The target is an HTH psq-type domain-containing protein.

Target sequence: MKQIEIAHRNSAIVKSAKEGHTIVEIAEIFSMNPRRIMSILKSARVKAKRPVHALESHLCQAIIQDLNLGLKQSDIARKYYVSRQYVSQIKFKYQSLKKQMNKPIIYM

Starting nanobody sequence: DVQLVESGGGLVQPGGSLRLSCAASESISSFYAVAWYRQGPGEQRELVAVIFSLGTIYYADSVKGRFTISRDNAKNMVYLLMSNLRPEDTAVYYCNRSSTGPWGQGTQVTVSS

Here is the predicted structure of the unmutated complex.
Amino acid sequence: MKQIEIAHRNSAIVKSAKEGHTIVEIAEIFSMNPRRIMSILKSARVKAKRPVHALESHLCQAIIQDLNLGLKQSDIARKYYVSRQYVSQIKFKYQSLKKQMNKPIIYM
Amino acid sequence: DVQLVESGGGLVQPGGSLRLSCAASESISSFYAVAWYRQGPGEQRELVAVIFSLGTIYYADSVKGRFTISRDNAKNMVYLLMSNLRPEDTAVYYCNRSSTGPWGQGTQVTVSS
Repeated sequence: MKQIEIAHRNSAIVKSAKEGHTIVEIAEIFSMNPRRIMSILKSARVKAKRPVHALESHLCQAIIQDLNLGLKQSDIARKYYVSRQYVSQIKFKYQSLKKQMNKPIIYM
Repeated sequence: DVQLVESGGGLVQPGGSLRLSCAASESISSFYAVAWYRQGPGEQRELVAVIFSLGTIYYADSVKGRFTISRDNAKNMVYLLMSNLRPEDTAVYYCNRSSTGPWGQGTQVTVSS
């Protein structure tokens, strides 16, 4: 009984990490030590997504994915309930960071 | 700062239903997740349900099949539909972006005959 509850929780942890949520985000929601989250992901052979300071928001990453799929900025803005200007800012930041960064920022 | 305000609690009989609401002061699309937690008398606060922005939903096994979490991004609302309520569901319910606070006032749910 308790082990099956743990399995259900761990399945949700793995699924959220595969979607792109970070270890810190998941740990905060589940009130768990980040090391336990890492262990769960390692057992499931899922790599933890590292934080990216400029594009760390899950919203920003979802917008970037839709931009890469070719959706119009106005449709993206409507989909996520943000301004078109915000979508344009994300596009600009993403293109600038892609040119400048070889890997995620680790320290400021 | 972002504020999350809970509402919709009340007194219900066992087997009854309630819908809790979580109102945000800014777009919930910017949150990586919104979760419902509850704290019964003399108990520790526990996770009840979470909806992650990218799609994953989780329920505690004690409420799975009875509770439904959902969100309405246009209204900046997250909901917890509670069905087939039991006395052990009696608690103060909180919504939050994390388990660490800050916490709102919560909304009291009392399930009593």

All structures and binding effects described here are computed, and none has been measured.

Q: Is predicted binding better after the binder mutation Y58R, or not?

A: It's much worse. The binder's Tyr58 lies against the target's Arg9, Ala12 and Phe30, and with arginine there the nanobody cannot be placed reliably. Trading an aromatic ring for a positive charge beside Arg9 plausibly costs packing and adds repulsion. The starting design remains the current lead.

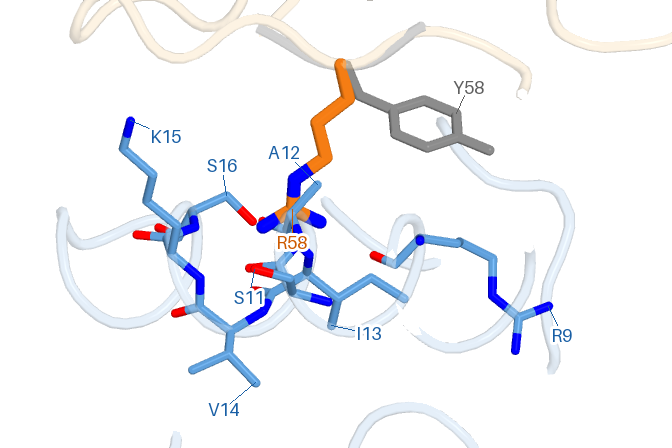
Y58R is laid onto the earlier pose, with the old side chain gray, the new one orange, and target residues including Arg9 and Ala12 blue. Throughout, dashed lines are the polar contacts of just the one model drawn; the text goes by what most predictions agree on, which may be fewer bonds.

Q: Would you expect the A33F variant to be a gain or a loss for binding?

A: A large predicted loss. The binder's Ala33 rests on the target's Ile29, while the phenylalanine version finds no dependable pose. Both side chains are hydrophobic, so the likely problem is fitting a ring where a methyl group sat.

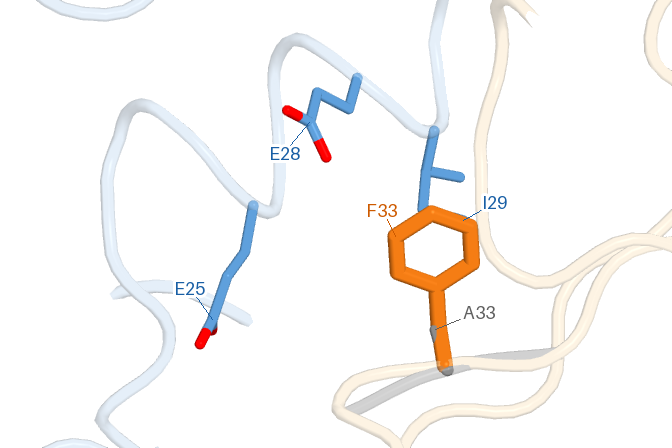
A33F is overlaid on the earlier pose beside target Glu25, Glu28 and Ile29.

Q: What happens to modelled binding if we go with Y32W?

A: It gets weaker. The binder's Tyr32 touches the target's Glu25, Ile29 and His58, and hydrogen-bonds to Glu28 and, through its backbone, to His58. With tryptophan the docking becomes uncertain, perhaps because the broader ring is hard to accommodate.

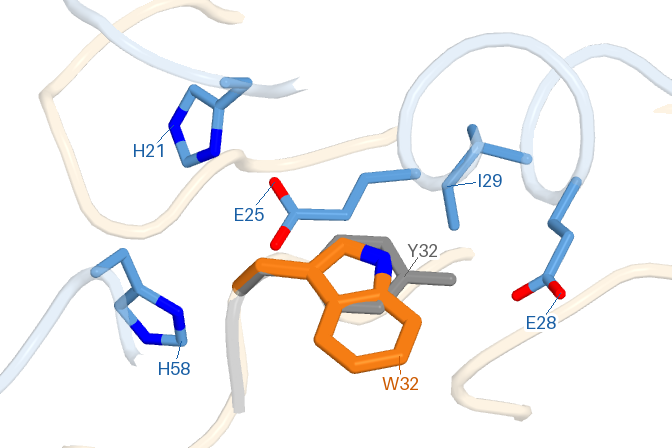
Y32W is superimposed on the earlier pose near target Glu25, Glu28, Ile29 and His58.

Q: Is predicted binding preserved, improved, or reduced following S98N?

A: Improved. Ser98, in the binder's CDR3 loop, only grazes the target's Glu28 and Ile29, whereas the longer asparagine settles against Glu28. Nearby, binder Thr100 now meets Glu28 too, and binder Ser99 exchanges packing against target Ser31 for a hydrogen bond to it. The extra reach seems to seat the loop better, and S98N joins the current lead.

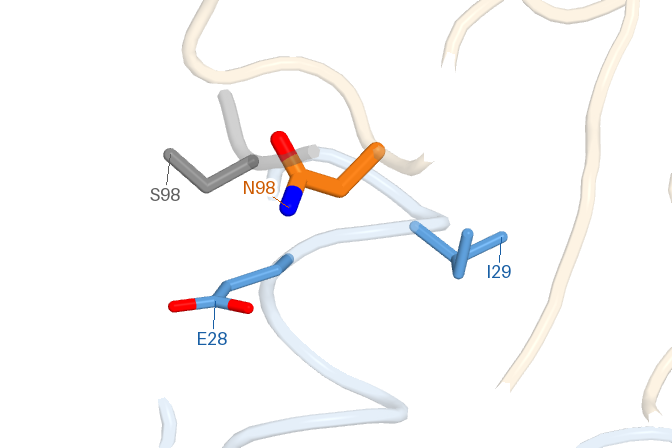
S98N is shown with target Glu28 and Ile29.

Q: What's G55S likely to do to binding?

A: It is predicted to diminish it sharply. The binder's Gly55 hardly reaches the target's Glu19, yet serine leaves the complex without a credible arrangement. So faint a contact doesn't explain the result. The CDR2 loop may need a backbone shape that glycine adopts more easily than other residues.

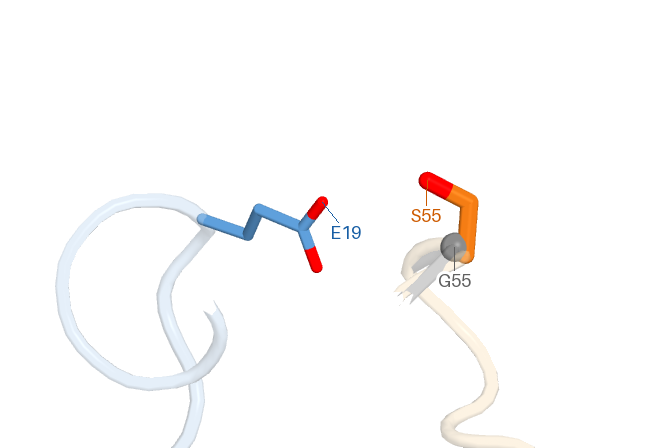
G55S is laid onto the earlier pose next to target Glu19.

Q: Is computed binding better after F31Y and S53Y together, or not?

A: It's worse. Binder position 31 just brushes the target's His58 with either ring. At binder position 53, a marginal contact with target His21 gives way to a hydrogen bond to target Gln61, and binder Asn98 gains one to target Glu28. These added bonds don't account for the decline, and neither mutation can be singled out.

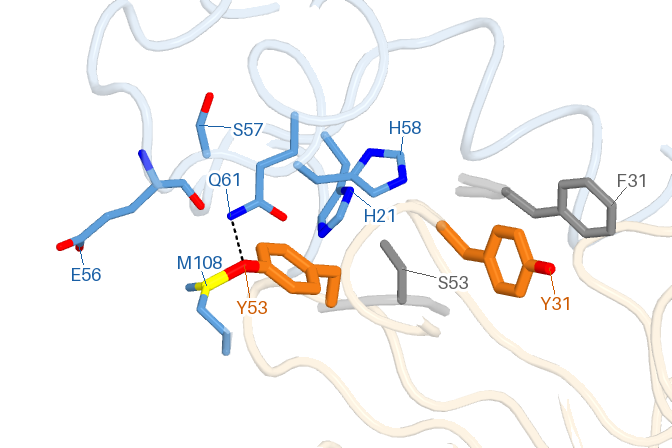
S53Y and F31Y appear with target residues including His21, His58 and Gln61.

Q: In your view, is the variant with S30Y and L54Y a gain or a loss?

A: A heavy loss in predicted binding. The binder's Ser30 is scarcely in contact with target His58, while its Leu54 lies along target Glu19, Gly20 and His21, with a backbone hydrogen bond to His21. The double variant has no trustworthy placement. Added bulk could be responsible, at either site or both.

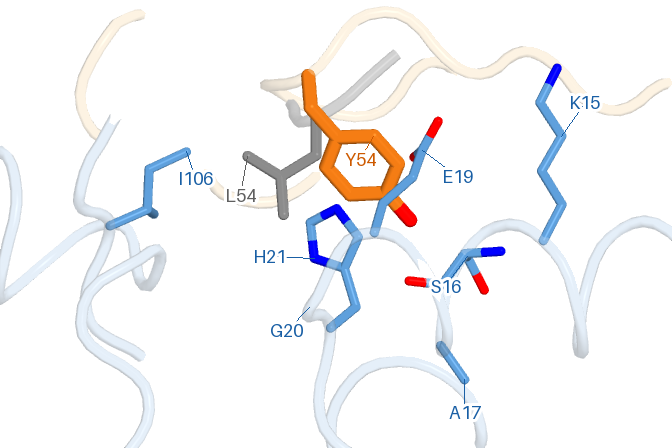
L54Y is overlaid on the earlier pose near target Glu19, Gly20 and His21.

Q: What happens if we go with Y32F plus Y58I?

A: Predicted binding gets far weaker, and no clear pose emerges. Phenylalanine at binder position 32 lacks the hydroxyl that can bond to target Glu28. Isoleucine at binder position 58 removes the flat ring that covers target Arg9, Ala12 and Phe30. The Y58R result makes that ring a suspect, but this pair cannot separate the effects.

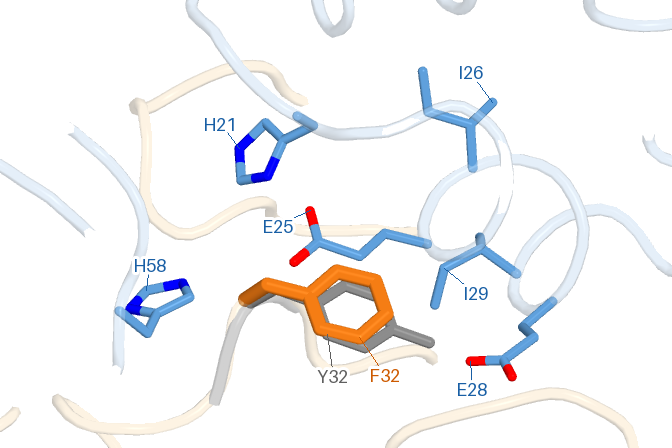
Y32F is set onto the earlier pose among target Glu25, Glu28, Ile29 and His58.

Q: With L54G and T100I together, does modelled binding hold, rise or fall?

A: It rises. The binder's Gly54 gives up leucine's packing but keeps the backbone hydrogen bond to target His21. Where binder Thr100 touched target Glu28, Ile100 reaches the target's His58, Leu59 and Tyr80, and binder Asn98 gains a hydrogen bond to that histidine. Isoleucine plausibly suits this more hydrophobic patch, while glycine may relax CDR2. The credit cannot be divided, and both mutations enter the current lead.

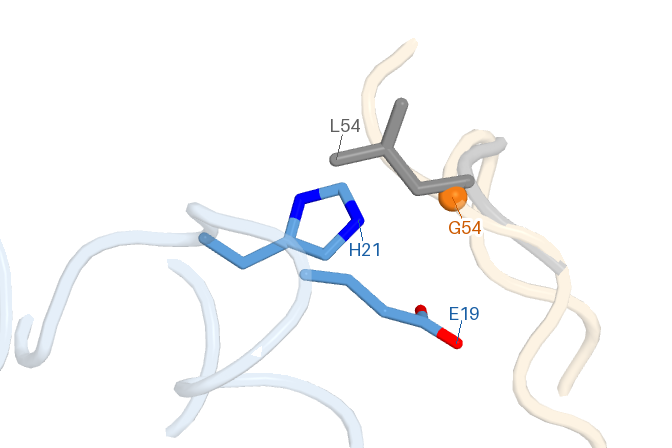
L54G is shown by target Glu19 and His21, with the old binder laid onto the new pose.

Q: What are G55H and I100F together likely to do to binding?

A: Diminish it, according to the prediction. Binder position 55 still only skims target Glu19. The binder's Phe100 keeps target Leu59 and picks up Glu28, but loses His58 and Tyr80. Binder Asn98 also loses its bond to target His58, and binder Thr56 its contact with target Ala12. The ring may fit this patch less well than isoleucine, though G55H could also contribute.

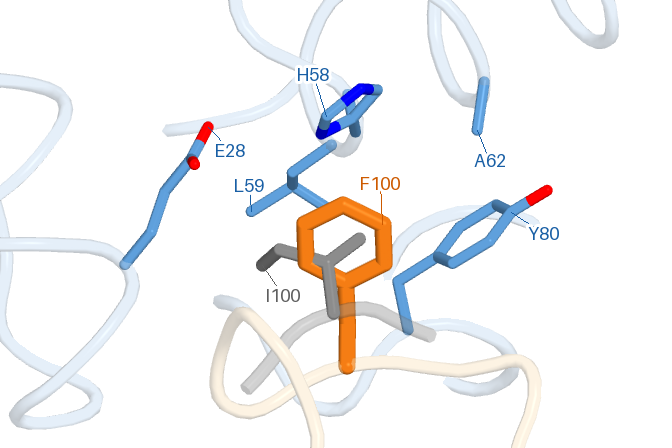
I100F is drawn with target Glu28, His58, Leu59, Ala62 and Tyr80.

Q: Is predicted binding better after Y32F with F52Y, or not?

A: It's far worse, with no convincing bound arrangement. The binder's Phe52 nestles among the target's Ser16, His21, Ile29 and Phe30, where an added hydroxyl might be crowded or buried without a partner. Binder Tyr32, which bonds to target Glu28, loses its own hydroxyl at the same time, so the cause stays open.

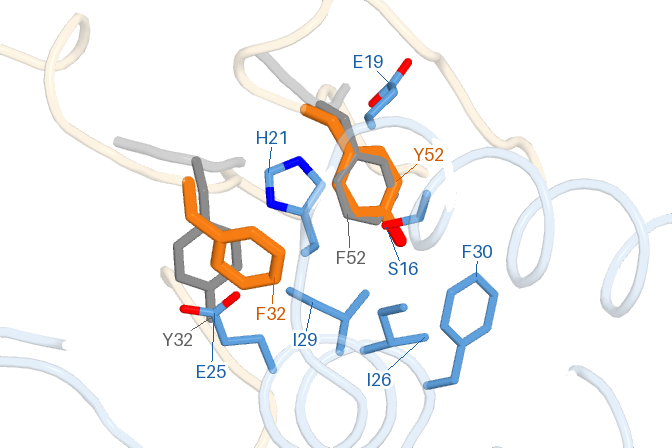
Y32F and F52Y appear with target residues including Ser16, His21, Glu25, Ile29 and Phe30.

Q: Would you call T56D a gain or a loss for binding?

A: A large loss, as computed. The binder's Thr56 fits against the target's Ala12, Lys15 and Ser16, and hydrogen-bonds to Glu19 through both backbone and side chain. The aspartate variant cannot be positioned with confidence. A likely reason is that a small, neutral hydrogen-bond donor suits this spot, whereas a carboxylate cannot donate to Glu19 and would repel it.

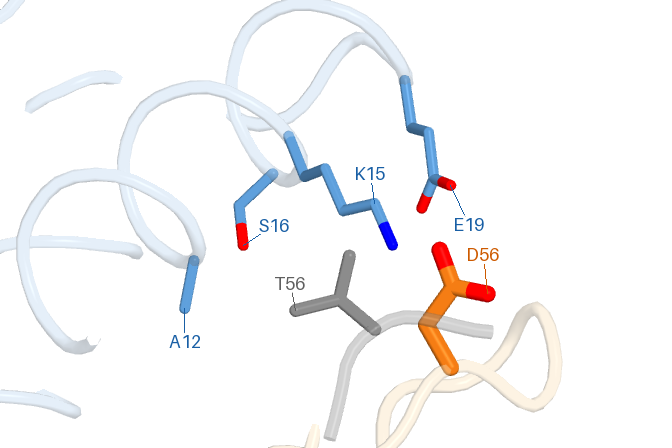
T56D is shown with target Ala12, Lys15, Ser16 and Glu19.

Q: What happens to modelled binding with A35M?

A: It gets much weaker. The binder's Ala35 makes only glancing contact with target Ile29, and with methionine the pose is unresolved. Light contact need not mean spare room: a long side chain here may crowd Ile29 or the binder's own neighbouring residues.

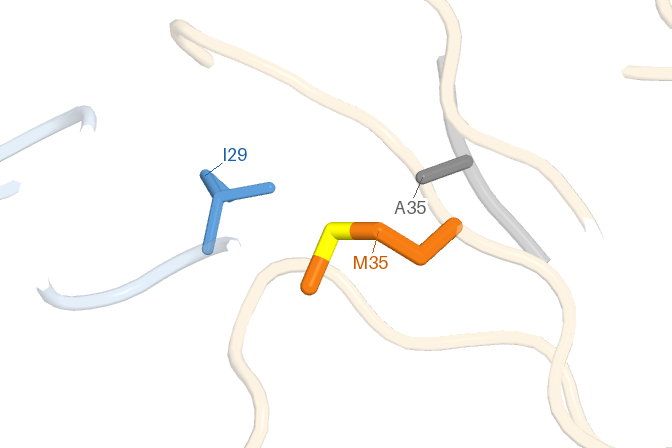
A35M is drawn beside target Ile29.

Q: Does Y32P leave predicted binding the same, stronger or weaker?

A: Stronger. The binder's Pro32 stays against target Glu25 but gives up tyrosine's contact with Ile29 and hydrogen bond to Glu28. Meanwhile, binder Ile100 trades target His58 for Glu28. The contacts alone don't explain the gain. Proline restricts the backbone and may hold the CDR1 loop in a suitable shape. Y32P is carried into the current lead.

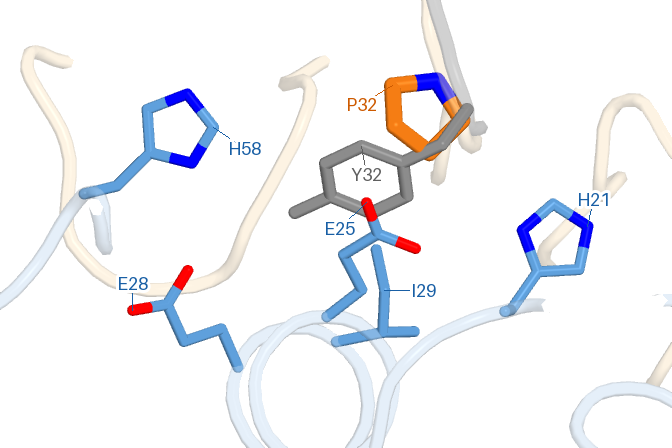
Y32P appears with target His21, Glu25, Glu28, Ile29 and His58.

Q: What's T56W likely to do to binding?

A: It is expected to diminish it greatly, and the variant has no well-defined position on the target. Tryptophan removes the hydroxyl that binder Thr56 offers to target Glu19, and is probably too large for the space beside the target's Ala12, Lys15 and Ser16.

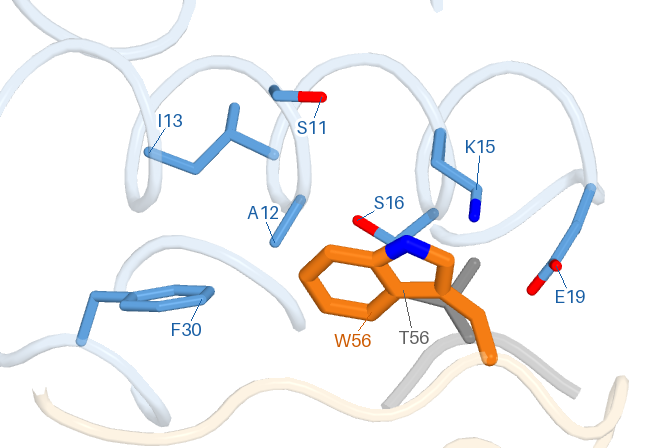
T56W is laid onto the earlier pose near target Ala12, Lys15, Ser16 and Glu19.

Q: Is computed binding better after S99R, or not?

A: It's much worse. The binder's Ser99 hydrogen-bonds to the backbone of target Glu28 through its own backbone and its hydroxyl, and also bonds to target Ser31. Arginine leans on the target's Ser31 and Tyr81 but makes none of those bonds, and binder Asn98 comes away from Glu28. Serine's small size probably allows a close approach that arginine prevents.

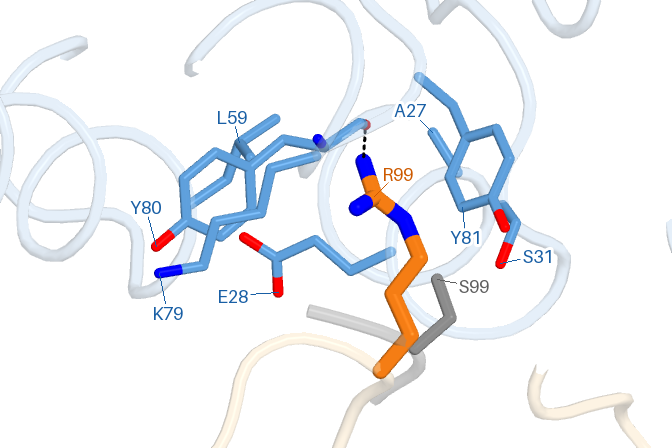
S99R is shown with target residues including Glu28, Ser31 and Tyr81.

Q: Would you judge V50Y combined with R97L a gain or a loss?

A: A major loss in predicted binding. The binder's Val50 sits against target Ile29, and its Arg97 lightly touches the target's Ile29 and His58. No reliable complex is found with the pair. Tyrosine may overfill the space at Ile29, or losing arginine may disturb the base of CDR3, and this variant cannot tell us which.

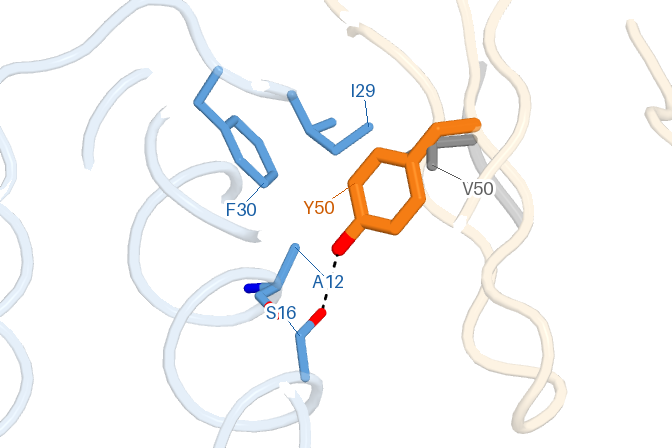
V50Y is drawn with target Ala12, Ser16, Ile29 and Phe30.

Q: What happens to predicted binding if we go with T56E?

A: It gets far weaker. The binder's Glu56 keeps the contact with target Lys15 and the backbone bond to Glu19, but loses threonine's side-chain bond and its fit against Ala12 and Ser16. It also puts a negative charge close to Glu19. Binder Gly54 loses its bond to target His21, and binder Tyr58 its contact with target His8. Together with T56D and T56W, this suggests the site needs both threonine's compact shape and its hydroxyl.

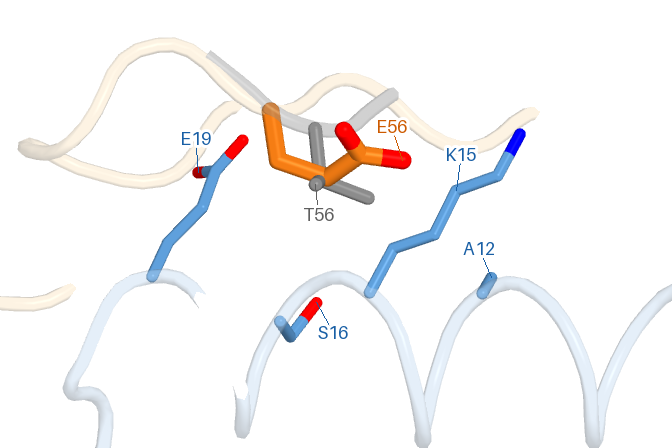
T56E appears with target Ala12, Lys15, Ser16 and Glu19.

The best design overall carries Y32P, L54G, S98N and T100I. It is predicted to bind far better than the starting nanobody, with moderate confidence in the modelled interface.

Final sequence: DVQLVESGGGLVQPGGSLRLSCAASESISSFPAVAWYRQGPGEQRELVAVIFSGGTIYYADSVKGRFTISRDNAKNMVYLLMSNLRPEDTAVYYCNRNSIGPWGQGTQVTVSS

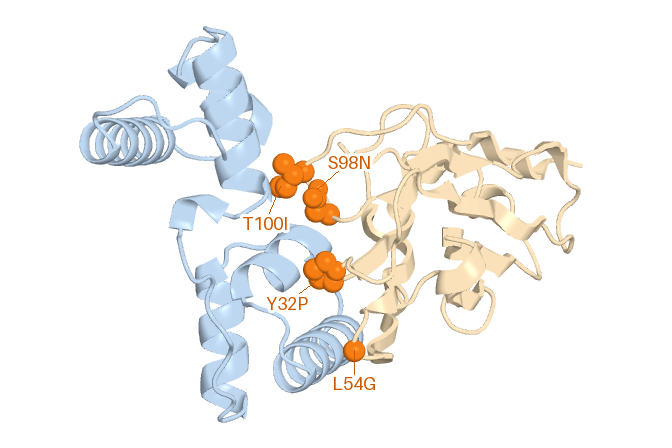
The whole final complex shows the target in pale blue and the binder in pale orange, with side chains that differ from the start as orange spheres.

For this target, the predictions favor a close hydrophobic fit around its Ile29 and Phe30. The binder supplies that with small Ala33, aliphatic Leu47 and Val50, and aromatic Phe52 and Tyr58, while its Tyr37 hydrogen-bonds to the backbone of Ile29. Small hydroxyl-bearing residues appear to anchor the polar contacts: binder Thr56 at target Glu19, and binder Ser99 at target Ser31 and the Glu28 backbone.

Around that core, the predictions favor proline at binder position 32 and asparagine at 98. They also favor, as a pair, glycine at 54 and an isoleucine at 100 that reaches the target's Leu59 and Tyr80. They argue against large side chains at binder positions 33, 35 and 56, tryptophan at 32, acids at 56, arginine at 58 or 99, and replacing Gly55.